# Reading an antibody interface on an AlpA family phage regulatory protein

A tryptophan sits on a helix between a glutamine and a nearby glutamate in this target, an AlpA family phage regulatory protein from Xanthomonadaceae. The binder is an antibody Fv.

Target sequence: MSSIPANNWALHSYPTDGSRTYPPDTMLRLNQVCEITGKKKSSLYKAIADGEFPEPKKIGKRAVAWSANVVFQWVAERPSAR

Starting antibody: VH: EVQLLESGGGLVQPGGSLRLSCAVSGITVSSNNMNWVRQAPGKGLEWIGIIYSLGYSYYATWAKGRFTISRDNSKNTVYLQMNSLRAEDTAVYYCARLHVGYFPRGEESLWGQGTLVTVSS VL: DIQMTQSPSSVSASVGDRVTITCQSSPSAKSIRLSWYQQKPGKAPKLLIYEASNLESGVPSRFSGSGSGTDFTLTISSLQPEDFATYYCGGYRRANYRLTFGGGTKVEIK

Here is the predicted structure of the unmutated complex.
Amino acid sequence: MSSIPANNWALHSYPTDGSRTYPPDTMLRLNQVCEITGKKKSSLYKAIADGEFPEPKKIGKRAVAWSANVVFQWVAERPSAR
Amino acid sequence: EVQLLESGGGLVQPGGSLRLSCAVSGITVSSNNMNWVRQAPGKGLEWIGIIYSLGYSYYATWAKGRFTISRDNSKNTVYLQMNSLRAEDTAVYYCARLHVGYFPRGEESLWGQGTLVTVSS
Amino acid sequence: DIQMTQSPSSVSASVGDRVTITCQSSPSAKSIRLSWYQQKPGKAPKLLIYEASNLESGVPSRFSGSGSGTDFTLTISSLQPEDFATYYCGGYRRANYRLTFGGGTKVEIK
Repeated sequence: MSSIPANNWALHSYPTDGSRTYPPDTMLRLNQVCEITGKKKSSLYKAIADGEFPEPKKIGKRAVAWSANVVFQWVAERPSAR
Repeated sequence: EVQLLESGGGLVQPGGSLRLSCAVSGITVSSNNMNWVRQAPGKGLEWIGIIYSLGYSYYATWAKGRFTISRDNSKNTVYLQMNSLRAEDTAVYYCARLHVGYFPRGEESLWGQGTLVTVSS
Repeated sequence: DIQMTQSPSSVSASVGDRVTITCQSSPSAKSIRLSWYQQKPGKAPKLLIYEASNLESGVPSRFSGSGSGTDFTLTISSLQPEDFATYYCGGYRRANYRLTFGGGTKVEIK
């Protein structure tokens, strides 16, 4: 397997196929999810409330995150605009 | 023509394991979302889980931990690994392309013919 | 996982009757994508309706679906002899990528 600079994984937040940049169980924080989905924080939480986006997992006292797989699966399911 | 063909069913003792196969032709498994569904004799349909085109799998809560969906893209085949089998797992097992997630326009939802698994001593 | 409750569990009807089958999610869940399936004895199920109201290709127009949110209905406007079968709803939740089938409704000829 070719080596990829591990220190650049967080800086490449727009994978063309999503799954290759982040292992499926990688935990993504809110800012990463907003960047990957193209949603602002308020829109993301509205989508969660509406049942259109997965709920986060708790990862600490006041910290939440999403597994990369649920975020990129959401991206893959986006309908065509036309 | 698209075809889904399940195989690997049969008689197994309680506590045993079994791997079912779904041989797929006419479509590419890695470009489709593939489901497993079961139906106990005389009973309703029960969704087991799905492997999405990206390779992620999701399961009904009751199946999680005992059942695993995988695929071999070079053989165009989807698998269902079933462990710690019980009498209540006796059913016909279907693989299916269902209308979940992305579904290309003009494509049909499809079911295989099913394979019978009997769990009995 | 949500539950999809179908009603009635069976119905006895005559050719030409209007038949209505309901499906309700429990607990209430937003953004359910609902499908309806027909199954005849010894056969695999067949999709009739997807996304609550869209007919699958080749499905007769006497089948229709309606509803949104938590409550959904399949209607057969004029029952034909080939419509005697068991019908299932399937509720897909986009928030967790999971599907749940209803318990089924057997439509029998009177």

All structures and outcomes here come from comparing computed models, not from measurement. Antibody residues carry HC (heavy chain) or LC (light chain) and are numbered sequentially along each chain; the others belong to the target. Each mutant is compared with the parent sequence, meaning the best design so far.

## 1. HC Y52K/Y56S

In CDR-H2, HC Tyr52 rests on Gln73, and HC Tyr56 on Pro24 and Asn69. Is it true that Y52K/Y56S weakens predicted binding?

True, and greatly. The model finds no reliable pose, perhaps because neither lysine nor serine replaces a ring's broad packing surface.

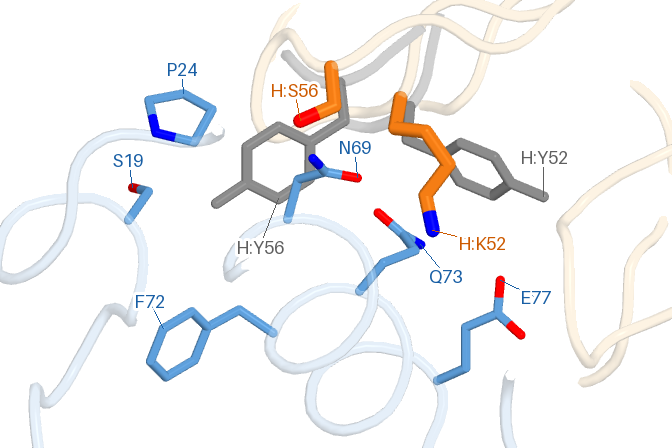
HC Y52K/Y56S overlaid on the parent's pose near Asn69 and Gln73, with old side chains gray, new ones orange and target residues blue. These views use one predicted model apiece and draw its polar contacts as dashes; the discussion ignores those that don't recur across predictions.

## 2. HC L54I/Y102T

HC Leu54 packs against Ala76, while HC Tyr102 in CDR-H3 grazes Ala76 and Glu77. Does L54I/Y102T at least match the parent sequence?

Yes, it is predicted to surpass it. HC Ile54 reaches Gln73 as well as Ala76, and HC Thr102 hydrogen-bonds to the Glu77 backbone. Either could explain the gain, and both carry forward.

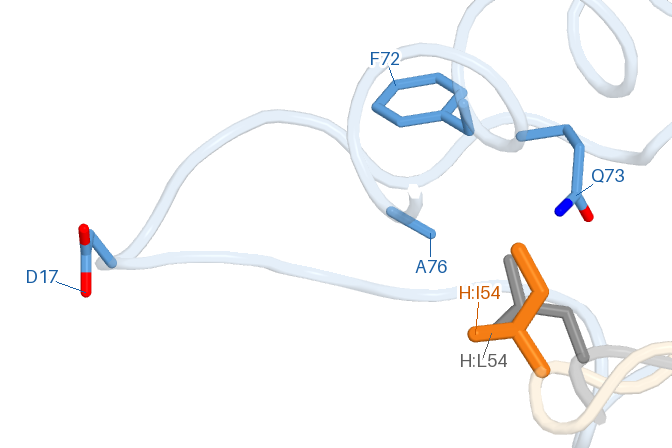
HC L54I beside Phe72, Gln73 and Ala76.

## 3. LC S31Q/R94G

LC Ser31 hydrogen-bonds to Glu52 and the Asp50 backbone. LC Arg94 forms a salt bridge with Glu52, though it lies near the like-charged Arg78. Does S31Q/R94G improve the fit?

No, predicted binding is far worse, with no dependable pose. The acidic loop probably misses its short hydrogen-bond donor, its positive partner, or both.

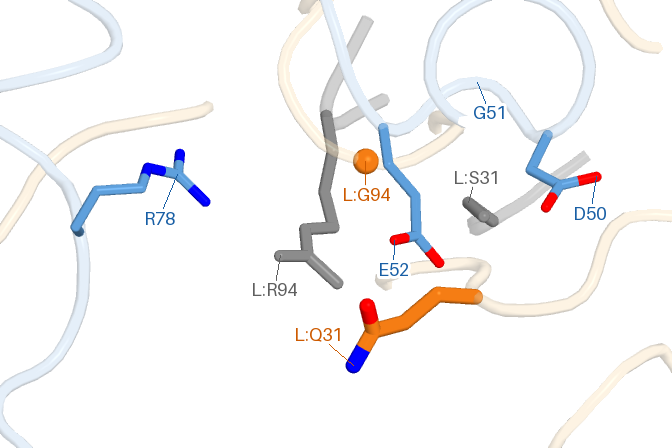
LC S31Q/R94G near Asp50, Glu52 and Arg78.

## 4. HC I54K/T102G

HC Ile54 lies against Gln73 and Ala76, and HC Thr102 bonds to the Glu77 backbone. Which way does I54K/T102G move predicted affinity?

Sharply downward. The pose shifts, HC Lys54 keeps only Ala76, and HC Gly102 merely brushes Glu77. Lost packing and the lost hydrogen bond may both contribute.

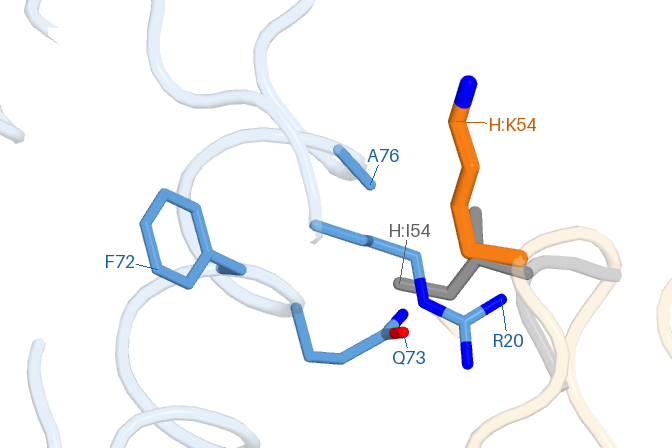
HC I54K beside Phe72, Gln73 and Ala76.

## 5. HC Y52E/LC Y97S

HC Tyr52 covers Gln73. LC Tyr97, in CDR-L3, nestles among Pro54, Val70, Gln73 and Glu77 and hydrogen-bonds to the backbone of Val70 and Trp74. True or false: Y52E/Y97S makes a weaker predicted binder?

True, much weaker, and no trustworthy pose emerges. Serine is probably too short to fill the tyrosine's niche, and glutamate brings charge near Glu77.

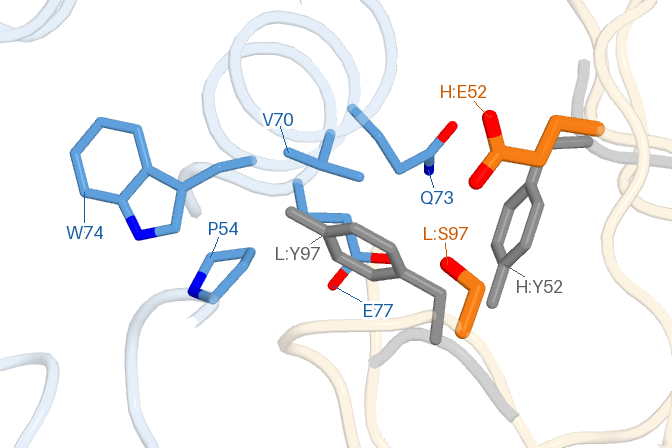
HC Y52E/LC Y97S overlaid on the parent's pose near Pro54, Val70 and Gln73.

## 6. LC R94Y/Y97Q

LC Arg94 pairs with Glu52, and LC Tyr97 sits between Pro54 and the helix. Does R94Y/Y97Q hold the parent's level?

No, it is predicted to fall far short, leaving the pose uncertain. Tyrosine cannot form the salt bridge, and glutamine likely packs less well than a ring.

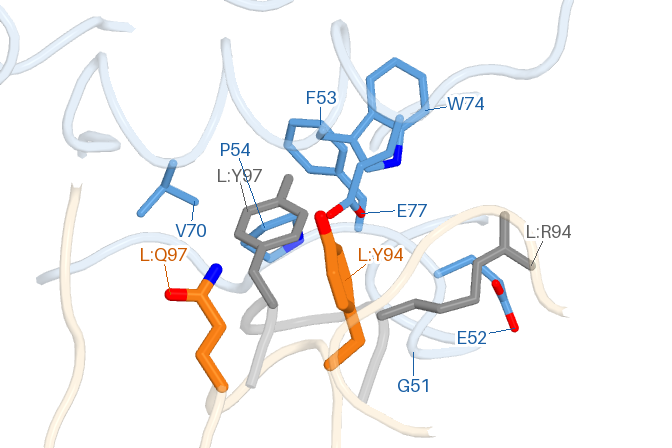
LC R94Y/Y97Q near Glu52, Pro54 and Trp74.

## 7. HC I54P/Y56K

HC Ile54 contacts Gln73 and Ala76, while HC Tyr56 now lies against His12, Pro24, Asn69 and Phe72. Does I54P/Y56K complement the target better?

No, expected binding worsens greatly and the model cannot place the antibody reliably. Proline may distort the loop, while lysine puts charge on a packing surface.

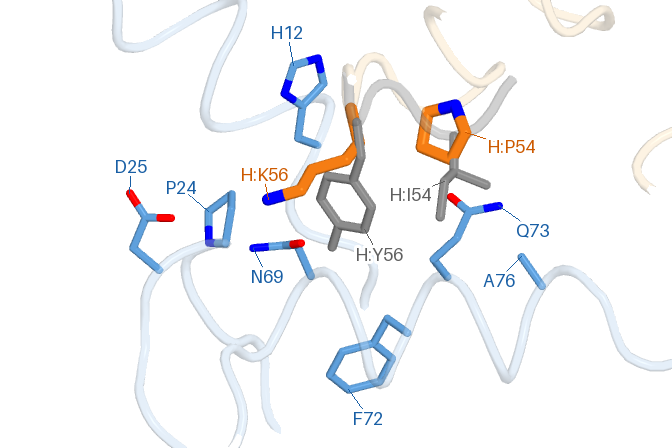
HC I54P/Y56K overlaid on the parent's pose near His12, Asn69 and Phe72.

## 8. HC G55P/Y56V

HC Gly55 skims His12, next to HC Tyr56 and its patch around Asn69. Where does G55P/Y56V send predicted affinity?

Far down. HC Pro55 meets Ala6 and His12, but HC Val56 retains only Asn69. HC Ile54 loses Ala76 and HC Tyr58 loses its hydrogen bonds to Asn69, suggesting a disturbed loop.

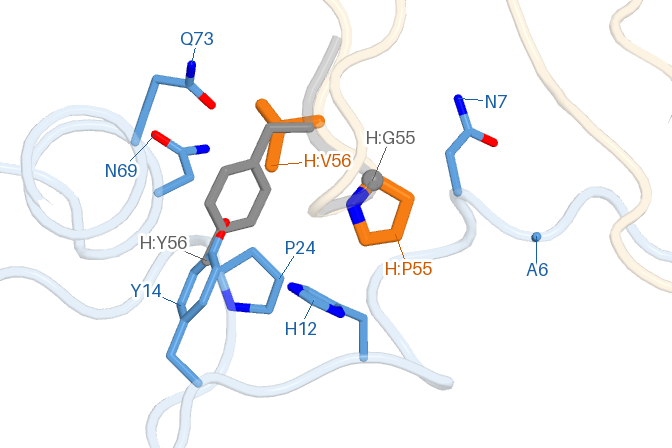
HC G55P/Y56V near Ala6, His12 and Asn69.

## 9. HC Y52S/LC Y97N

HC Tyr52 and LC Tyr97 both press on Gln73, and the latter also bonds to the helix backbone. Is it true that Y52S/Y97N weakens modelled binding?

True, by a wide margin, with no convincing pose. Small polar side chains apparently cannot stand in for this pair of rings.

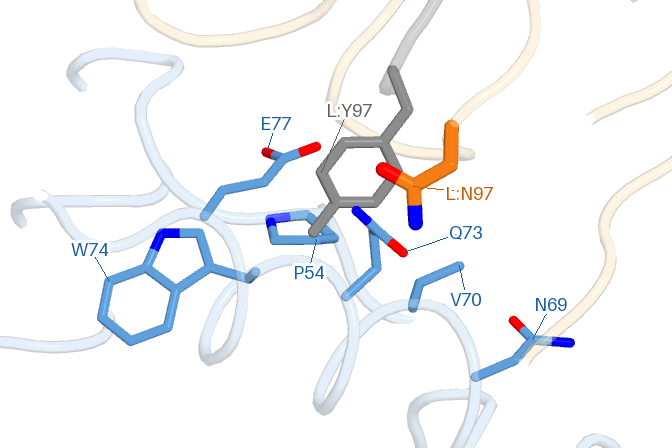
LC Y97N near Pro54, Val70 and Trp74.

## 10. HC I54L/LC Y97F

HC Ile54 touches Gln73 and Ala76, and LC Tyr97 bonds to the Val70 and Trp74 backbone. Is I54L/Y97F at least as good as the parent?

No, it is predicted to fall short. In a shifted pose, HC Leu54 packs on Tyr14 and Ala76, and its backbone bonds to His12. LC Phe97 stays in the niche but lacks the hydroxyl for hydrogen bonding, a plausible cost.

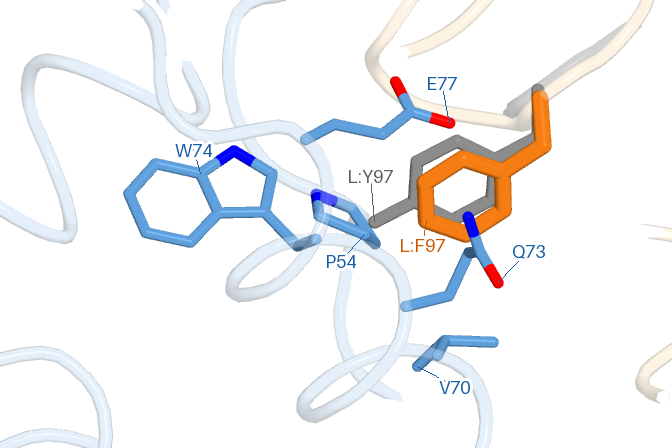
LC Y97F among Pro54, Val70, Gln73, Trp74 and Glu77.

## 11. HC Y52F/G55Q

HC Tyr52 leans on Gln73, and HC Gly55 lightly meets His12. Does Y52F/G55Q improve the interface?

No, predicted binding worsens. HC Phe52 keeps Gln73, and HC Gln55 only grazes Asn7 and Asn8. The contacts offer little explanation, though the loop may prefer glycine's flexibility.

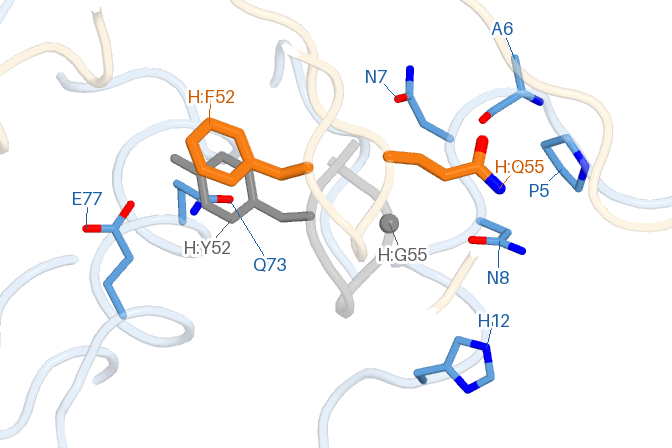
HC Y52F/G55Q near Asn7, Asn8 and Gln73.

## 12. HC Y52F/Y58V

HC Tyr52 packs against Gln73, and HC Tyr58 hydrogen-bonds to Asn69, including its backbone. In which direction does Y52F/Y58V shift affinity?

Upward, by prediction, and both changes carry forward. HC Phe52 holds Gln73, while HC Val58 makes no lasting contact.

The pose shifts: HC Ile54 trades Ala76 for Phe72, HC Tyr56 trades Pro24 for Val70, LC Tyr92 gains packing on Glu77, and HC Thr102 loses its hydrogen bond. This reseating may explain the gain. Since Y52F also appears in mutant 11, its partner change seems to matter.

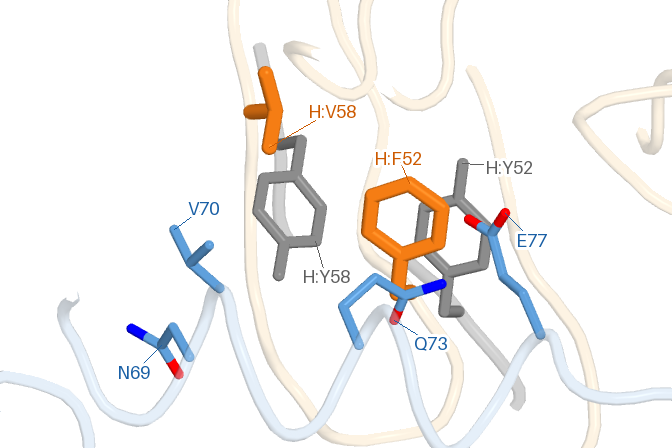
HC Y52F/Y58V near Asn69, Val70 and Gln73.

## 13. HC I54T/Y56K

HC Ile54 now packs on His12, Phe72 and Gln73, and HC Tyr56 on Asn69, Val70 and Gln73. True or false: I54T/Y56K is expected to bind more weakly?

True, far more weakly, and without a settled pose. Threonine keeps the branching but adds polarity, and lysine lacks a ring, so packing probably suffers.

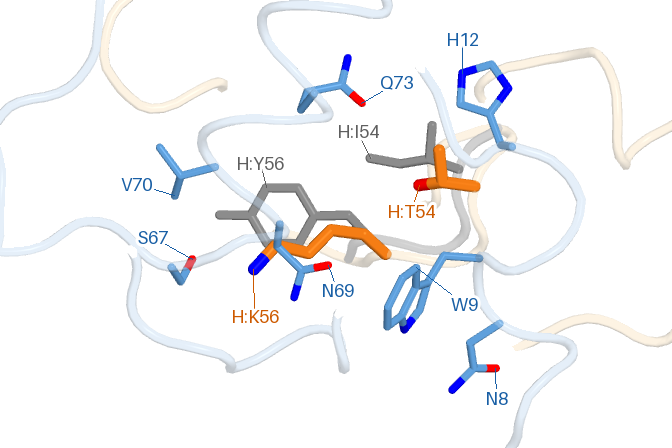
HC I54T/Y56K overlaid on the parent's pose near His12, Val70 and Gln73.

## 14. HC T102F/LC A95V

HC Thr102 just brushes Glu77. LC Ala95 packs on Gly51, and their backbones share a hydrogen bond. Does T102F/A95V keep pace with the parent?

No, its predicted binding is weaker. HC Phe102 only skims Ala76. LC Val95 still touches Gly51 but loses the hydrogen bond, perhaps because its bulk holds the backbones apart.

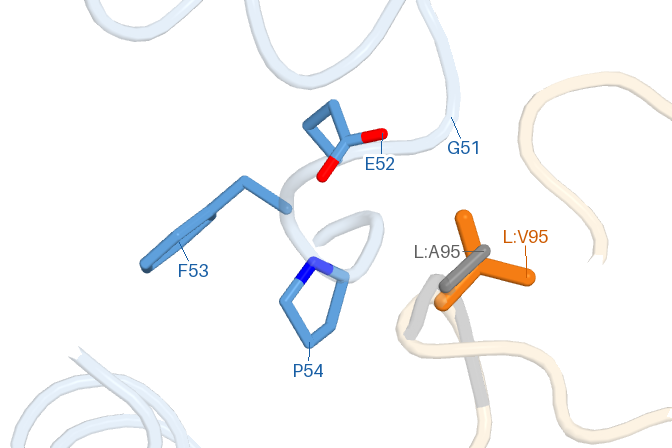
LC A95V beside Gly51 and Glu52.

## 15. HC Y56F/LC S31R

HC Tyr56 covers Asn69, Val70 and Gln73, while LC Ser31 bonds to Glu52 and the Asp50 backbone. Does Y56F/S31R improve complementarity?

No, modelled binding worsens. HC Phe56 keeps the same partners, HC Ile54 gains Tyr14, and LC Arg31 forms a salt bridge with Glu52. However, the serine's hydrogen bonds and the bond from LC Ala95 to Gly51 disappear, which may outweigh those gains.

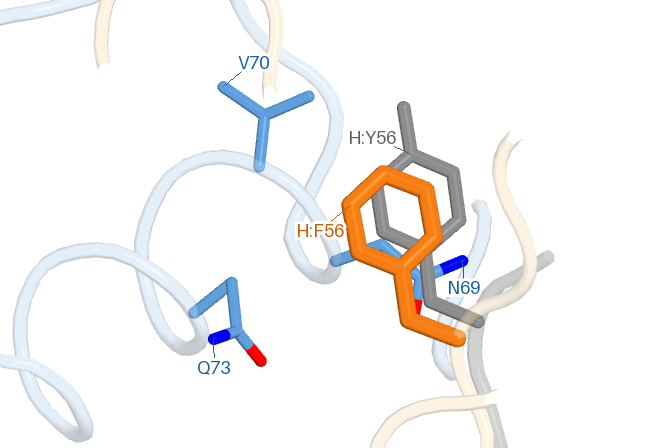
HC Y56F against Asn69, Val70 and Gln73.

## 16. HC G101T/LC Y97F

HC Gly101 grazes Glu77, and LC Tyr97 bonds to the helix backbone. Which way does G101T/Y97F take expected affinity?

Steeply down. HC Thr101 finds no steady partner, and LC Phe97 packs without hydrogen bonds. As the pose shifts, LC Arg94 abandons Glu52 for the Trp74 backbone, HC Ile54 swaps Phe72 for Tyr14, and HC Pro104 meets Glu77. The lost polar contacts are a likely cost.

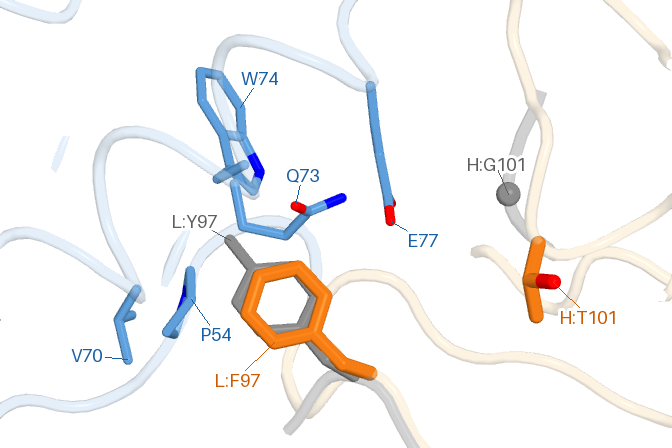
HC G101T/LC Y97F near Val70, Trp74 and Glu77.

## 17. HC F52S/I54N

HC Phe52 and HC Ile54 share Gln73, and the isoleucine also meets His12 and Phe72. Is it true that F52S/I54N lowers predicted affinity?

True, substantially. HC Ser52 still touches Gln73, but HC Asn54 keeps only His12, adding a bond from its backbone. The pose shifts, LC Arg94 leaves Glu52 for the Trp74 backbone, and LC Tyr92 loses packing on Glu77. Nonpolar bulk in CDR-H2 may help seat both chains.

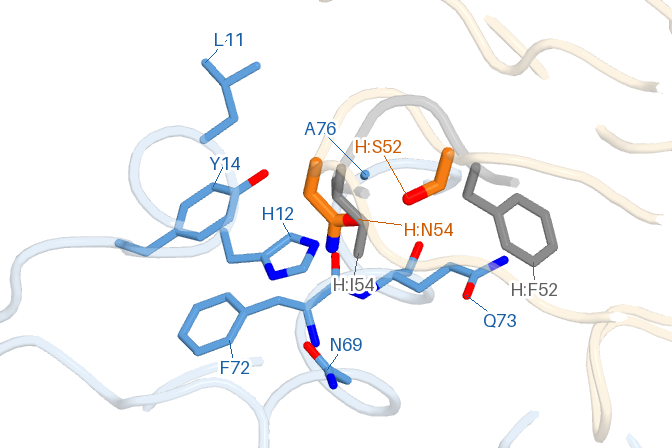
HC F52S/I54N near His12, Phe72 and Gln73.

## 18. HC F52D/G55S

HC Phe52 rests on Gln73, while HC Gly55 has no regular partner. Does F52D/G55S clear the parent's bar?

No, it is predicted to fall far below, with no credible pose. Aspartate removes the ring and may repel Glu77, and serine may restrict the loop.

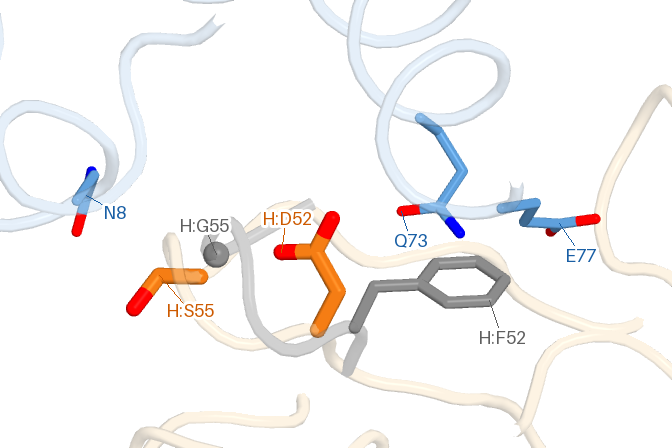
HC F52D/G55S overlaid on the parent's pose near Asn8, Gln73 and Glu77.

## What does this target want from a binder?

The best design is mutant 12, which carries HC Y52F/L54I/Y58V/Y102T. It is predicted to bind far better than the starting antibody, with a confidently modelled interface.

Final antibody: VH: EVQLLESGGGLVQPGGSLRLSCAVSGITVSSNNMNWVRQAPGKGLEWIGIIFSIGYSVYATWAKGRFTISRDNSKNTVYLQMNSLRAEDTAVYYCARLHVGTFPRGEESLWGQGTLVTVSS VL: DIQMTQSPSSVSASVGDRVTITCQSSPSAKSIRLSWYQQKPGKAPKLLIYEASNLESGVPSRFSGSGSGTDFTLTISSLQPEDFATYYCGGYRRANYRLTFGGGTKVEIK

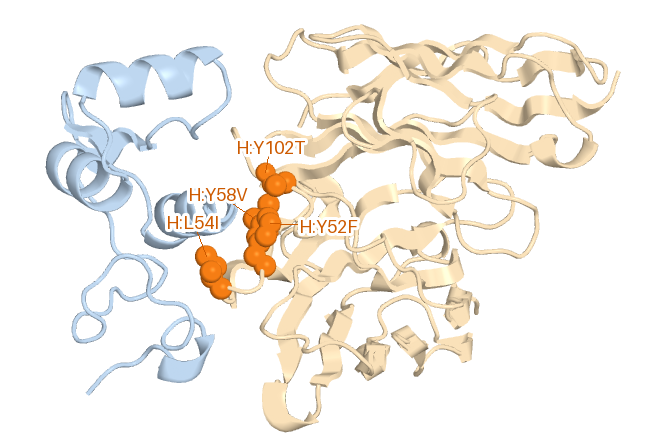
The final complex, with the target pale blue, the antibody pale orange and the changed side chains as orange spheres.

Changes always came in pairs, so preferences at single positions are inferences. Along the target helix from Asn69 to Glu77, the predictions favor rings at HC 52 and HC 56 and isoleucine at HC 54, all gathered around Gln73. They also favor tyrosine at LC 97, which combines packing with hydrogen bonds to the Val70 and Trp74 backbone. LC Tyr92 adds a hydrogen bond to Glu77, while the bonds from HC Tyr58 to Asn69 appear dispensable.

At the target's acidic loop, Asp50 to Glu52, they favor small residues at LC 31 and LC 95 that allow close hydrogen bonding, plus LC Arg94, which pairs with Glu52 and Glu77. The predictions argue against charged or small polar replacements for the packing residues, against removing the LC Tyr97 hydroxyl, and against replacing HC Gly55.